The target was a YlxR family protein from a Clostridiaceae bacterium, and the sequence used may represent one domain of it. The binder was a 92-residue minibinder.

Target sequence: MIKRQPLRMCVCCRERDEQRNLMRFVVSDGEVVPDPTGRAPGRGAYVCGKPECLEAVLKKRRLGQALKAGQGEAVEKAIAALQQAKE

Starting binder sequence: QEFAEMTADERFDYFFDNIAPNYPKFDGETAQGFYELAEYLEENGLLKYYTEDDVIEFLNFFEDYREENGYYLSEEEIEEVVEEFVRRKAAQ

The two are predicted to dock like this:
Amino acid sequence: MIKRQPLRMCVCCRERDEQRNLMRFVVSDGEVVPDPTGRAPGRGAYVCGKPECLEAVLKKRRLGQALKAGQGEAVEKAIAALQQAKE
Amino acid sequence: QEFAEMTADERFDYFFDNIAPNYPKFDGETAQGFYELAEYLEENGLLKYYTEDDVIEFLNFFEDYREENGYYLSEEEIEEVVEEFVRRKAAQ
């Protein structure tokens, strides 16, 4: 039996990748927060690092939609950090 | 608006804008399950037979499976859930 790392879909562009190649976000106290280790328990959502996907997170509130939670400063800081790394 | 008349991008946006707000147990895996259902239905010419209520029924079926089997399903497991749901609907 082959054991493969689960493929997860970016909620912005629908492309699938191994979980470790995507940024995972979870809910803490009703707010979306990054999960940089990928090990936080519970429901999560994934975003790839493409510029248009990072922009969609902010403009469409895609993570707040996907996790049914508030999307605020923690997400903005995480996206800004990812955008700086791509520059 | 009929799902079959939308593009894949339009269906995904519709899902997030109109279905997800009223579905309490939503997450990124839920969105992946919806996308795989829609892809399967389109590839098999079945999308025109599915209403929004049928999609919500799938979401319940998918969540029931995850509650029993775990929230870190493989892509293959998600595909199997989609195929089983479609098979059951066809048998009704």

The site on the target was rich in basic residues. It comprised strand residues R8, M9, R14 and R16, loop residues V11, R43, G44 and K68, and a helical stretch bearing R62, Q65 and A66. The binder met it with helices 1 and 2, the loop between them, helix 3 and the approach to helix 4.

All structures and outcomes were computed rather than measured, so every statement about binding is a prediction from a modelled interface. Each candidate was made from, and compared with, the best design so far, called the template. All changes refer to binder residues.

Candidate 1 carried A20H in helix 1, where the alanine backbone hydrogen-bonded to target K68. The variant seemed, in the model, to bind about as strongly as the template, and was not retained. H20 kept that bond, packed against target A66 and K68, and hydrogen-bonded to the backbone of Q65 and A66. Binder F26, however, lost its packing on A66 and K68, suggesting that one ring had merely taken over from another.

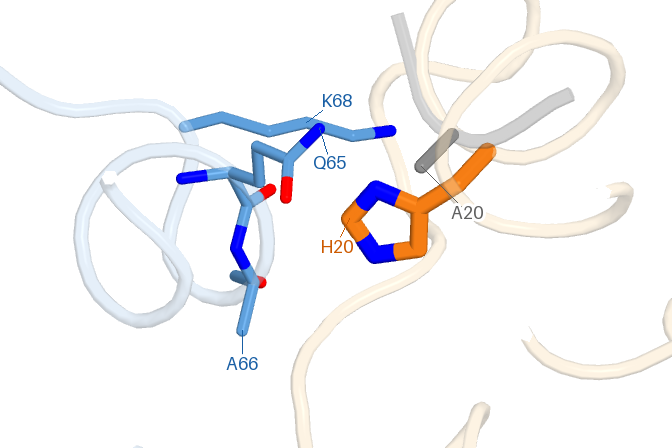
A20H beside target Q65, A66 and K68, with the old side chain in gray, the new one in orange and target residues in blue. In every panel, a dashed line is a polar contact in that particular model; the text counts only contacts that most of the models share.

Candidate 2 combined F16H, E36G and Y71R. F16 in helix 1 had rested on target R62, Q65 and A66, E36 in helix 2 had formed a salt bridge with target R16, and loop residue Y71 had grazed target R8 and R43. Relative to the template, the set made a far poorer predicted binder, with no reliable placement on the target. A more polar ring, a helix-weakening glycine and an added positive charge near arginines were all plausible causes, but could not be separated.

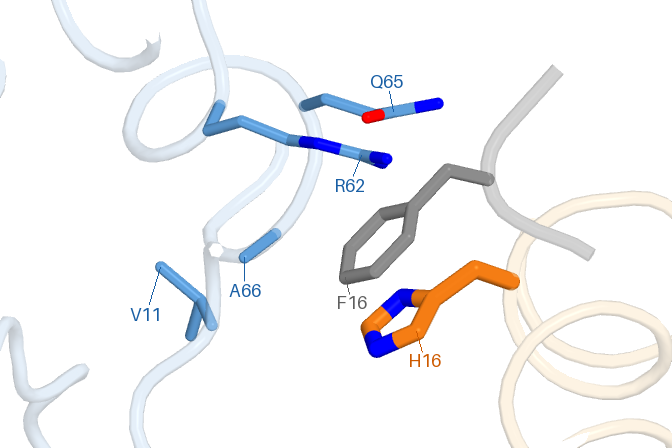
F16H with target V11, R62, Q65 and A66.

Candidate 3 carried E36I alone, replacing the glutamate paired with target R16. Applied to this binder, it yielded a tighter predicted complex and became the template. I36 hardly reached R16. Elsewhere, binder Y72 gained hydrogen bonds to target R8 and G42, while binder Q32 lost one to the backbone of target M9. The salt bridge was apparently dispensable, perhaps because binder E39 and E75 also served R16, although the contacts did not clearly explain the gain.

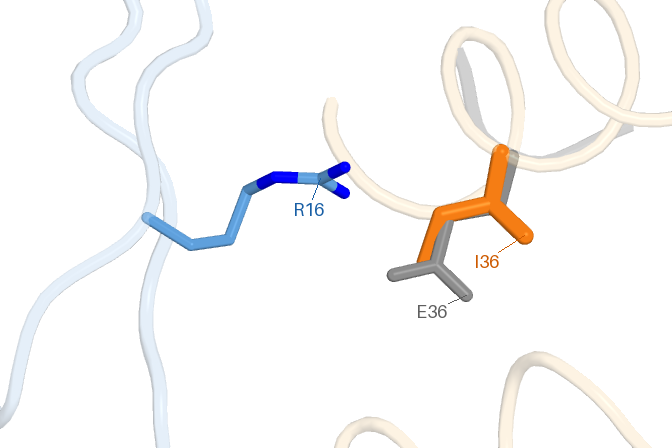
E36I with target R16.

Candidate 4 paired N22L with Y35R. N22 in helix 1 had only skimmed target K68, whereas Y35 in helix 2 had lain against target M9 and R14. The variant was expected to bind far less tightly than the template. No dependable complex emerged. An arginine facing R14 could have been repelled, though a contribution from N22L could not be excluded.

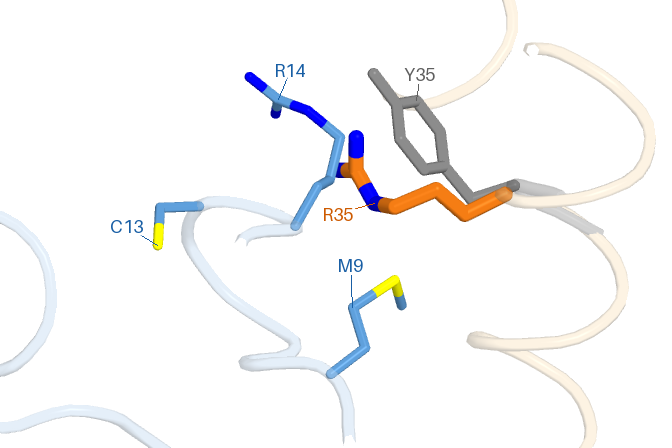
Y35R laid onto the template's pose, with target M9, C13 and R14.

Candidate 5 introduced D9E in helix 1, where the aspartate both packed on target R14 and formed a salt bridge with it. What followed for predicted binding was impairment. E9 still touched R14, but the salt bridge was gone, and new contacts from binder D13 to target K60 and binder Y35 to target R16 did not compensate. In this background, the extra methylene probably misplaced the carboxylate.

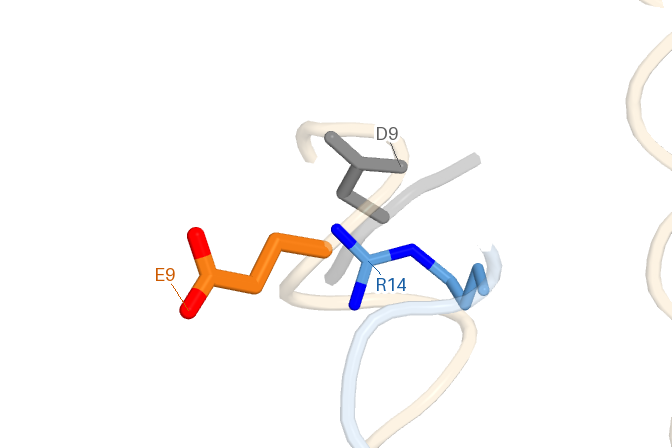
D9E with target R14.

Candidate 6 carried P24F in the loop after helix 1, where the proline made only glancing contact with target K68. The variant appeared, by prediction, to bind far less strongly than the template. F24 was equally marginal to the interface, and binder Q32 lost its packing on target R8. These small shifts did not account for so large a decline. The rigid proline may have helped to shape the loop.

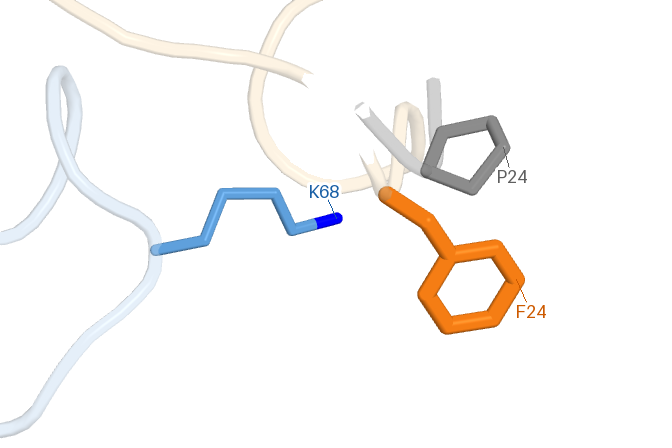
P24F with target K68.

Candidate 7 carried F12W in helix 1, whose phenylalanine sat against target M9, V11 and R14. Relative to the template, this made a poorer predicted binder. W12 preserved the packing and added a hydrogen bond to the V11 backbone, but binder Q32 again came away from target R8. The larger indole may have been too bulky to seat without disturbing the surrounding interface.

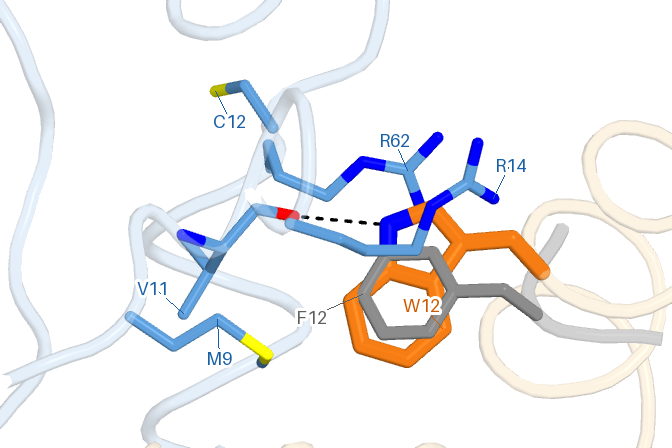
F12W with target M9, V11, C12, R14 and R62.

Candidate 8 combined Q32V and E75A. Q32 in helix 2 had packed on target R8 and M9, and E75 in helix 4 had leaned on target R16 and paired with its charge. Together the changes yielded a much looser predicted binder, whose position on the target was uncertain. Valine may have been too short to cover the strand, and alanine could not form the salt bridge. Either loss might have sufficed.

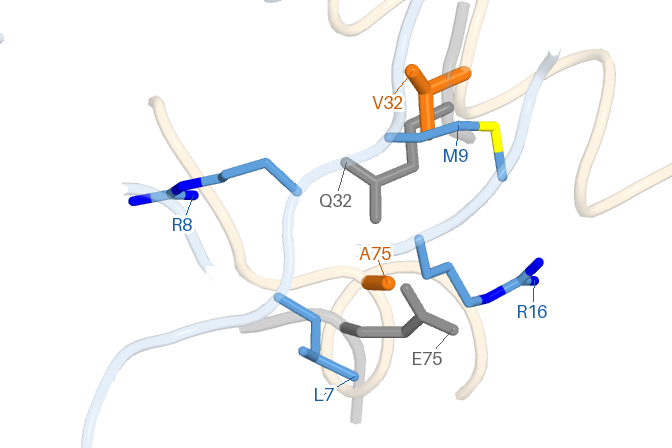
Q32V and E75A with target L7, R8, M9 and R16.

Candidate 9 combined D9E, F26M and Y35M. D9 had paired with target R14, loop residue F26 had packed on target A66 and K68, and Y35 had covered target M9 and R14. The variant was expected to bind more tightly than the template, and replaced it. Both methionines kept the contacts of the rings they succeeded, E9 this time made the salt bridge, and binder D13 gained one with target K60. Flexible nonpolar side chains may have fitted these surfaces more closely. Since D9E alone had been unfavorable, its effect either depended on its neighbors or was outweighed by theirs.

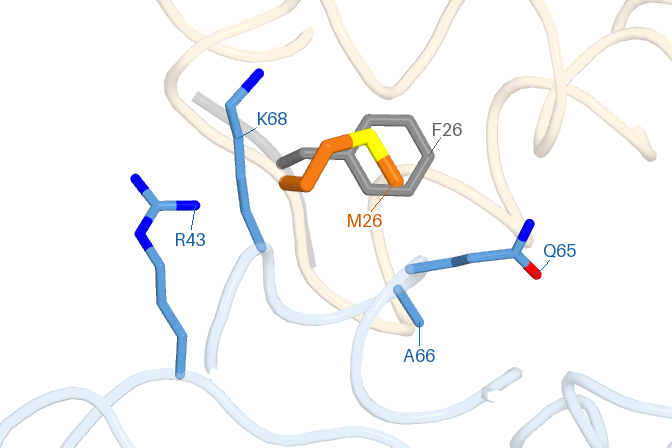
F26M with target R43, Q65, A66 and K68.

Candidate 10 paired Q32F with Y72D. Q32 had packed on target R8 and M9 and hydrogen-bonded to the L7 backbone. Y72, in the loop before helix 4, had packed on target R8 and R24 and hydrogen-bonded to both and to G42. The predicted consequence was enhanced binding, and both changes entered the template.

F32 spread across target R8, M9 and R16. D72 kept the backbone bond to R8, added a salt bridge with it, and packed on and hydrogen-bonded to target Y46. An aromatic face suits methionine and the long stems of arginines, and a carboxylate suits their charged tips, so either change could have helped. The gain came despite lost polar contacts to target K60, Q65 and R43.

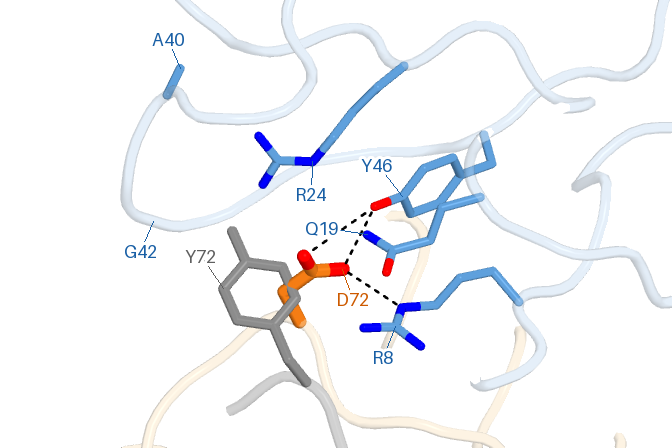
Y72D with target R8, Q19, R24, A40, G42 and Y46.

Candidate 11 combined E9S and F16M in helix 1. E9 had formed a salt bridge with target R14, and F16 had lain on target R62, Q65 and A66. In the model, the variant seemed to bind less strongly than the template. M16 retained the same partners, whereas S9 offered R14 only a hydrogen bond, and binder A20 and M26 lost contacts with target K68. Removal of the charge was a plausible cause, although it was not tested alone.

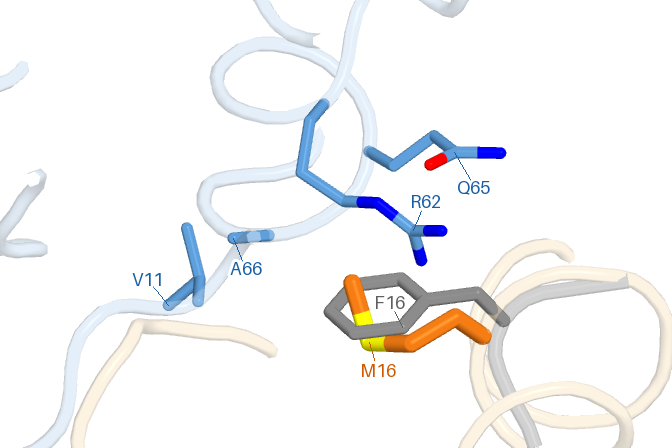
F16M with target V11, R62, Q65 and A66.

Candidate 12 carried E43K, at a helix 2 position with no persistent contact with the target. Relative to the template, it made an equivalent predicted binder and was not kept. K43 likewise stayed clear of the target. Polar contacts returned at target K60, Q65 and R43, while binder D72 lost its salt bridge to target R8 and its hydrogen bond to Y46. The charge reversal was presumably tolerated because it lay outside the interface.

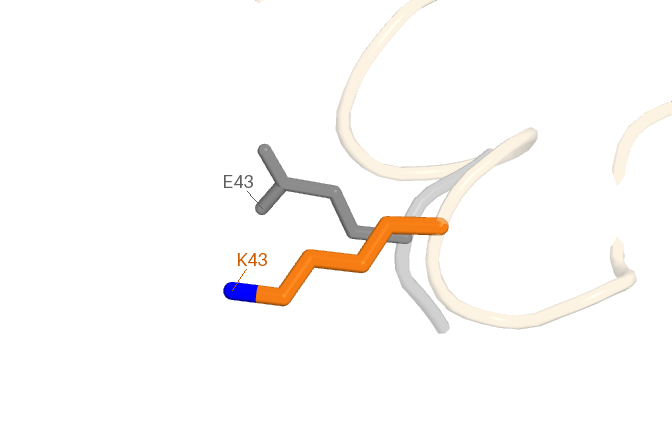
E43K, with no target residue near enough to be drawn.

Candidate 13 paired P21R with M35S. The backbone of P21 in helix 1 had hydrogen-bonded to target K68, and M35 had packed on target M9 and R14. These changes yielded a far looser predicted binder that could not be placed with confidence. Arginine brought positive charge close to K68, while serine offered neither much packing surface nor a negative charge for R14. Their separate effects remained unknown.

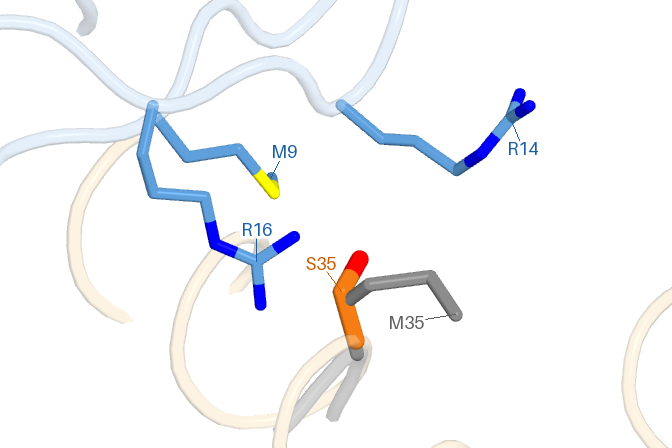
M35S laid onto the template's pose, with target M9, R14 and R16.

Candidate 14 combined F12Y and F16L, one turn apart in helix 1. F12 had contacted target M9, V11 and R14, and F16 had contacted target R62, Q65 and A66. The variant was expected to bind more tightly than the template, and succeeded it.

Y12 kept its packing and hydrogen-bonded to the V11 backbone. L16 still rested on R62 and Q65 but no longer reached A66. Binder D17 gained a salt bridge with target R62 and a hydrogen bond to Q65, and binder D27 regained its salt bridge with target R43. Tyrosine may have supplied the same kind of bond as tryptophan with less bulk, and the smaller leucine may have let helix 1 settle closer. Neither change was examined alone.

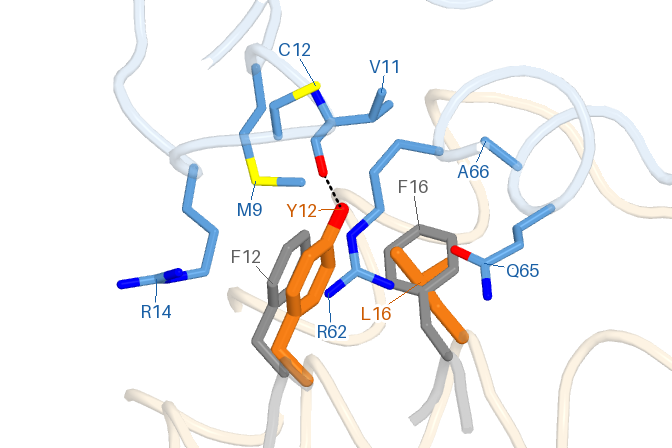
F12Y and F16L with target M9, V11, C12, R14, R62, Q65 and A66.

Candidate 15 combined Y12E, M35Y and E75D. Y12 had packed on target M9, V11 and R14 and bonded to the V11 backbone, M35 had adjoined it on M9 and R14, and E75 had paired with target R16. What followed for predicted binding was severe impairment, without a credible bound arrangement. Tyrosine had been accommodated at position 35 earlier, so the likelier causes were a charge in place of the ring over M9 and V11, or the shorter acid at position 75.

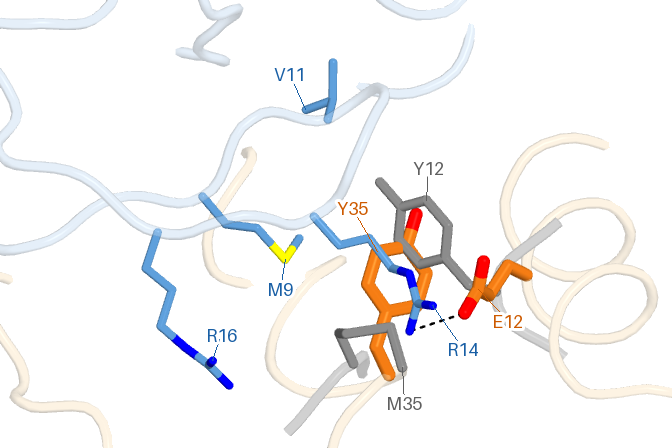
Y12E and M35Y with target M9, V11, R14 and R16.

Candidate 16 combined E9D, D13W and M26F. E9 and D13 in helix 1 had formed salt bridges with target R14 and R62, respectively, and M26 had packed on target A66 and K68. The variant seemed to bind far less strongly than the template in the prediction. D9 and F26, both starting residues, kept their predecessors' contacts. W13 gave up the salt bridge and lay against target C12, R14 and R62, while binder Y12 lost target V11 and binder L16 lost R62 and Q65. The tryptophan may have wedged helix 1 away, though the reversions could also have contributed.

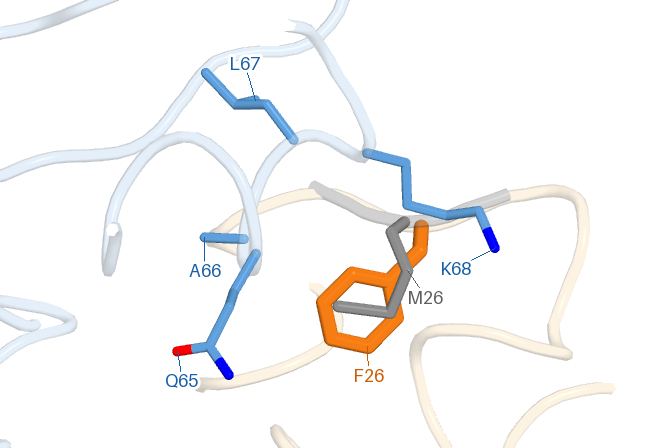
M26F with target Q65, A66, L67 and K68.

Candidate 17 paired M26N with F32D. M26 had rested on target A66 and K68, and F32 on target R8, M9 and R16. Relative to the template, the pair made a much poorer predicted binder, and no trustworthy complex was obtained. Both changes put short polar groups in place of nonpolar packing surfaces, a loss that added negative charge apparently could not offset.

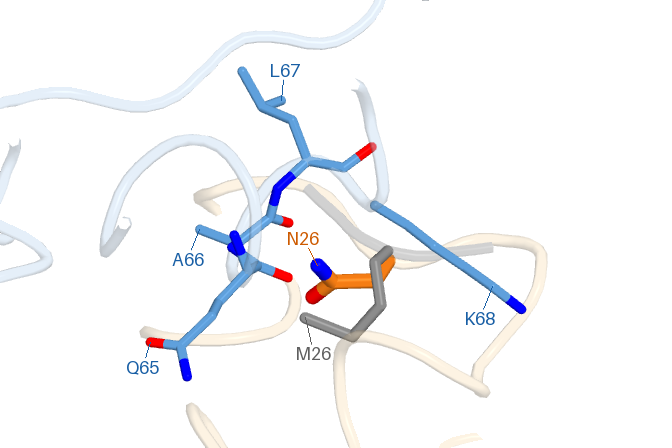
M26N laid onto the template's pose, with target Q65, A66, L67 and K68.

Candidate 18 combined E39D and L73I. E39 in helix 2 had formed a salt bridge with target R16, and loop residue L73 had bonded to target R8 through its backbone. The changes yielded a binder predicted to be equivalent to the template, which stayed in place. Both interactions survived, presumably because aspartate still reached R16 and the backbone bond depended little on the side chain.

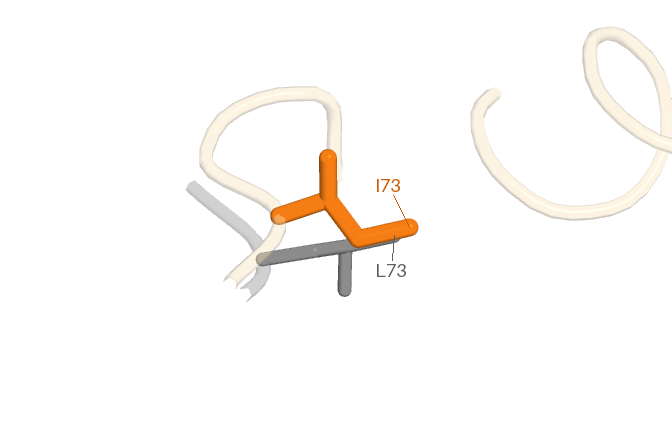
L73I, with no target residue close enough to be shown.

Candidate 19 paired Y23W with M35D. The backbone of loop residue Y23 had hydrogen-bonded to target K68, and M35 had packed on target M9 and R14. The variant was expected to bind about as well as the template, and was not adopted. D35 kept the packing and formed salt bridges with target R14 and R16. However, binder E9 lost R14, binder M26 came off K68, and W23 only brushed K68. The new acid may have taken over the role of E9 rather than adding to it.

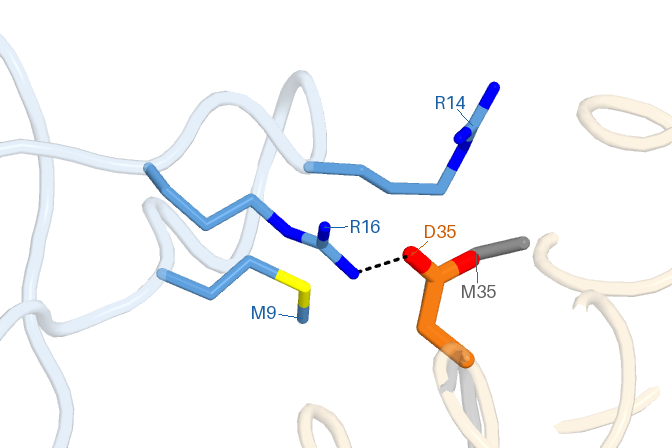
M35D with target M9, R14 and R16.

The best design overall was candidate 14, which carried D9E, F12Y, F16L, F26M, Q32F, Y35M, E36I and Y72D. Its interface was modelled with confidence, and it was predicted to bind far better than the starting design.

Final binder sequence: QEFAEMTAEERYDYFLDNIAPNYPKMDGETAFGFMILAEYLEENGLLKYYTEDDVIEFLNFFEDYREENGYDLSEEEIEEVVEEFVRRKAAQ

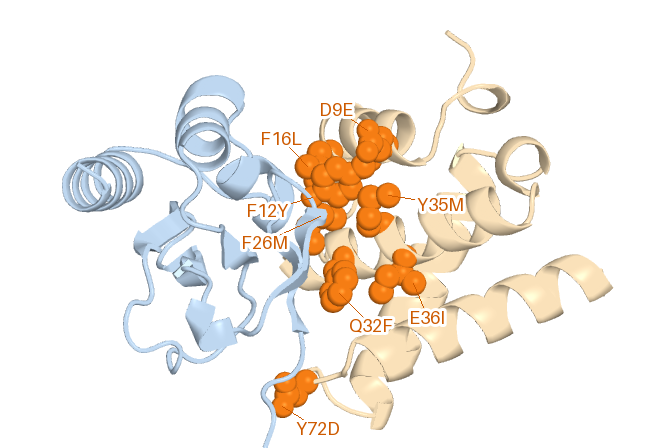
The whole final complex, with the target in pale blue, the binder in pale orange and side chains that differ from the start as orange spheres.

Taken together, the predictions favored nonpolar packing surrounded by acidic side chains, although many preferences were inferred from changes made in groups. Around target M9, they favored tyrosine at binder position 12, phenylalanine at 32 and methionine at 35, where aspartate also appeared tolerable. Leucine at 16 suited target R62 and Q65, and methionine at 26 suited target A66 and K68. The favored design set acids at binder position 9 against target R14, at 13 and 17 against R62, at 27 and 63 against R43, at 29 and 72 against R8, and at 39 and 75 against R16. Not every salt bridge was needed, since isoleucine was preferred to glutamate at 36.

The predictions disfavored tryptophan at binder position 12 and replacement of P24 by phenylalanine. With less certainty, they also argued against tryptophan at 13, arginine facing the target's basic residues, small or polar replacements at 12, 16, 26 and 32, and loss of the acid at 9 or 75 without another to take its place.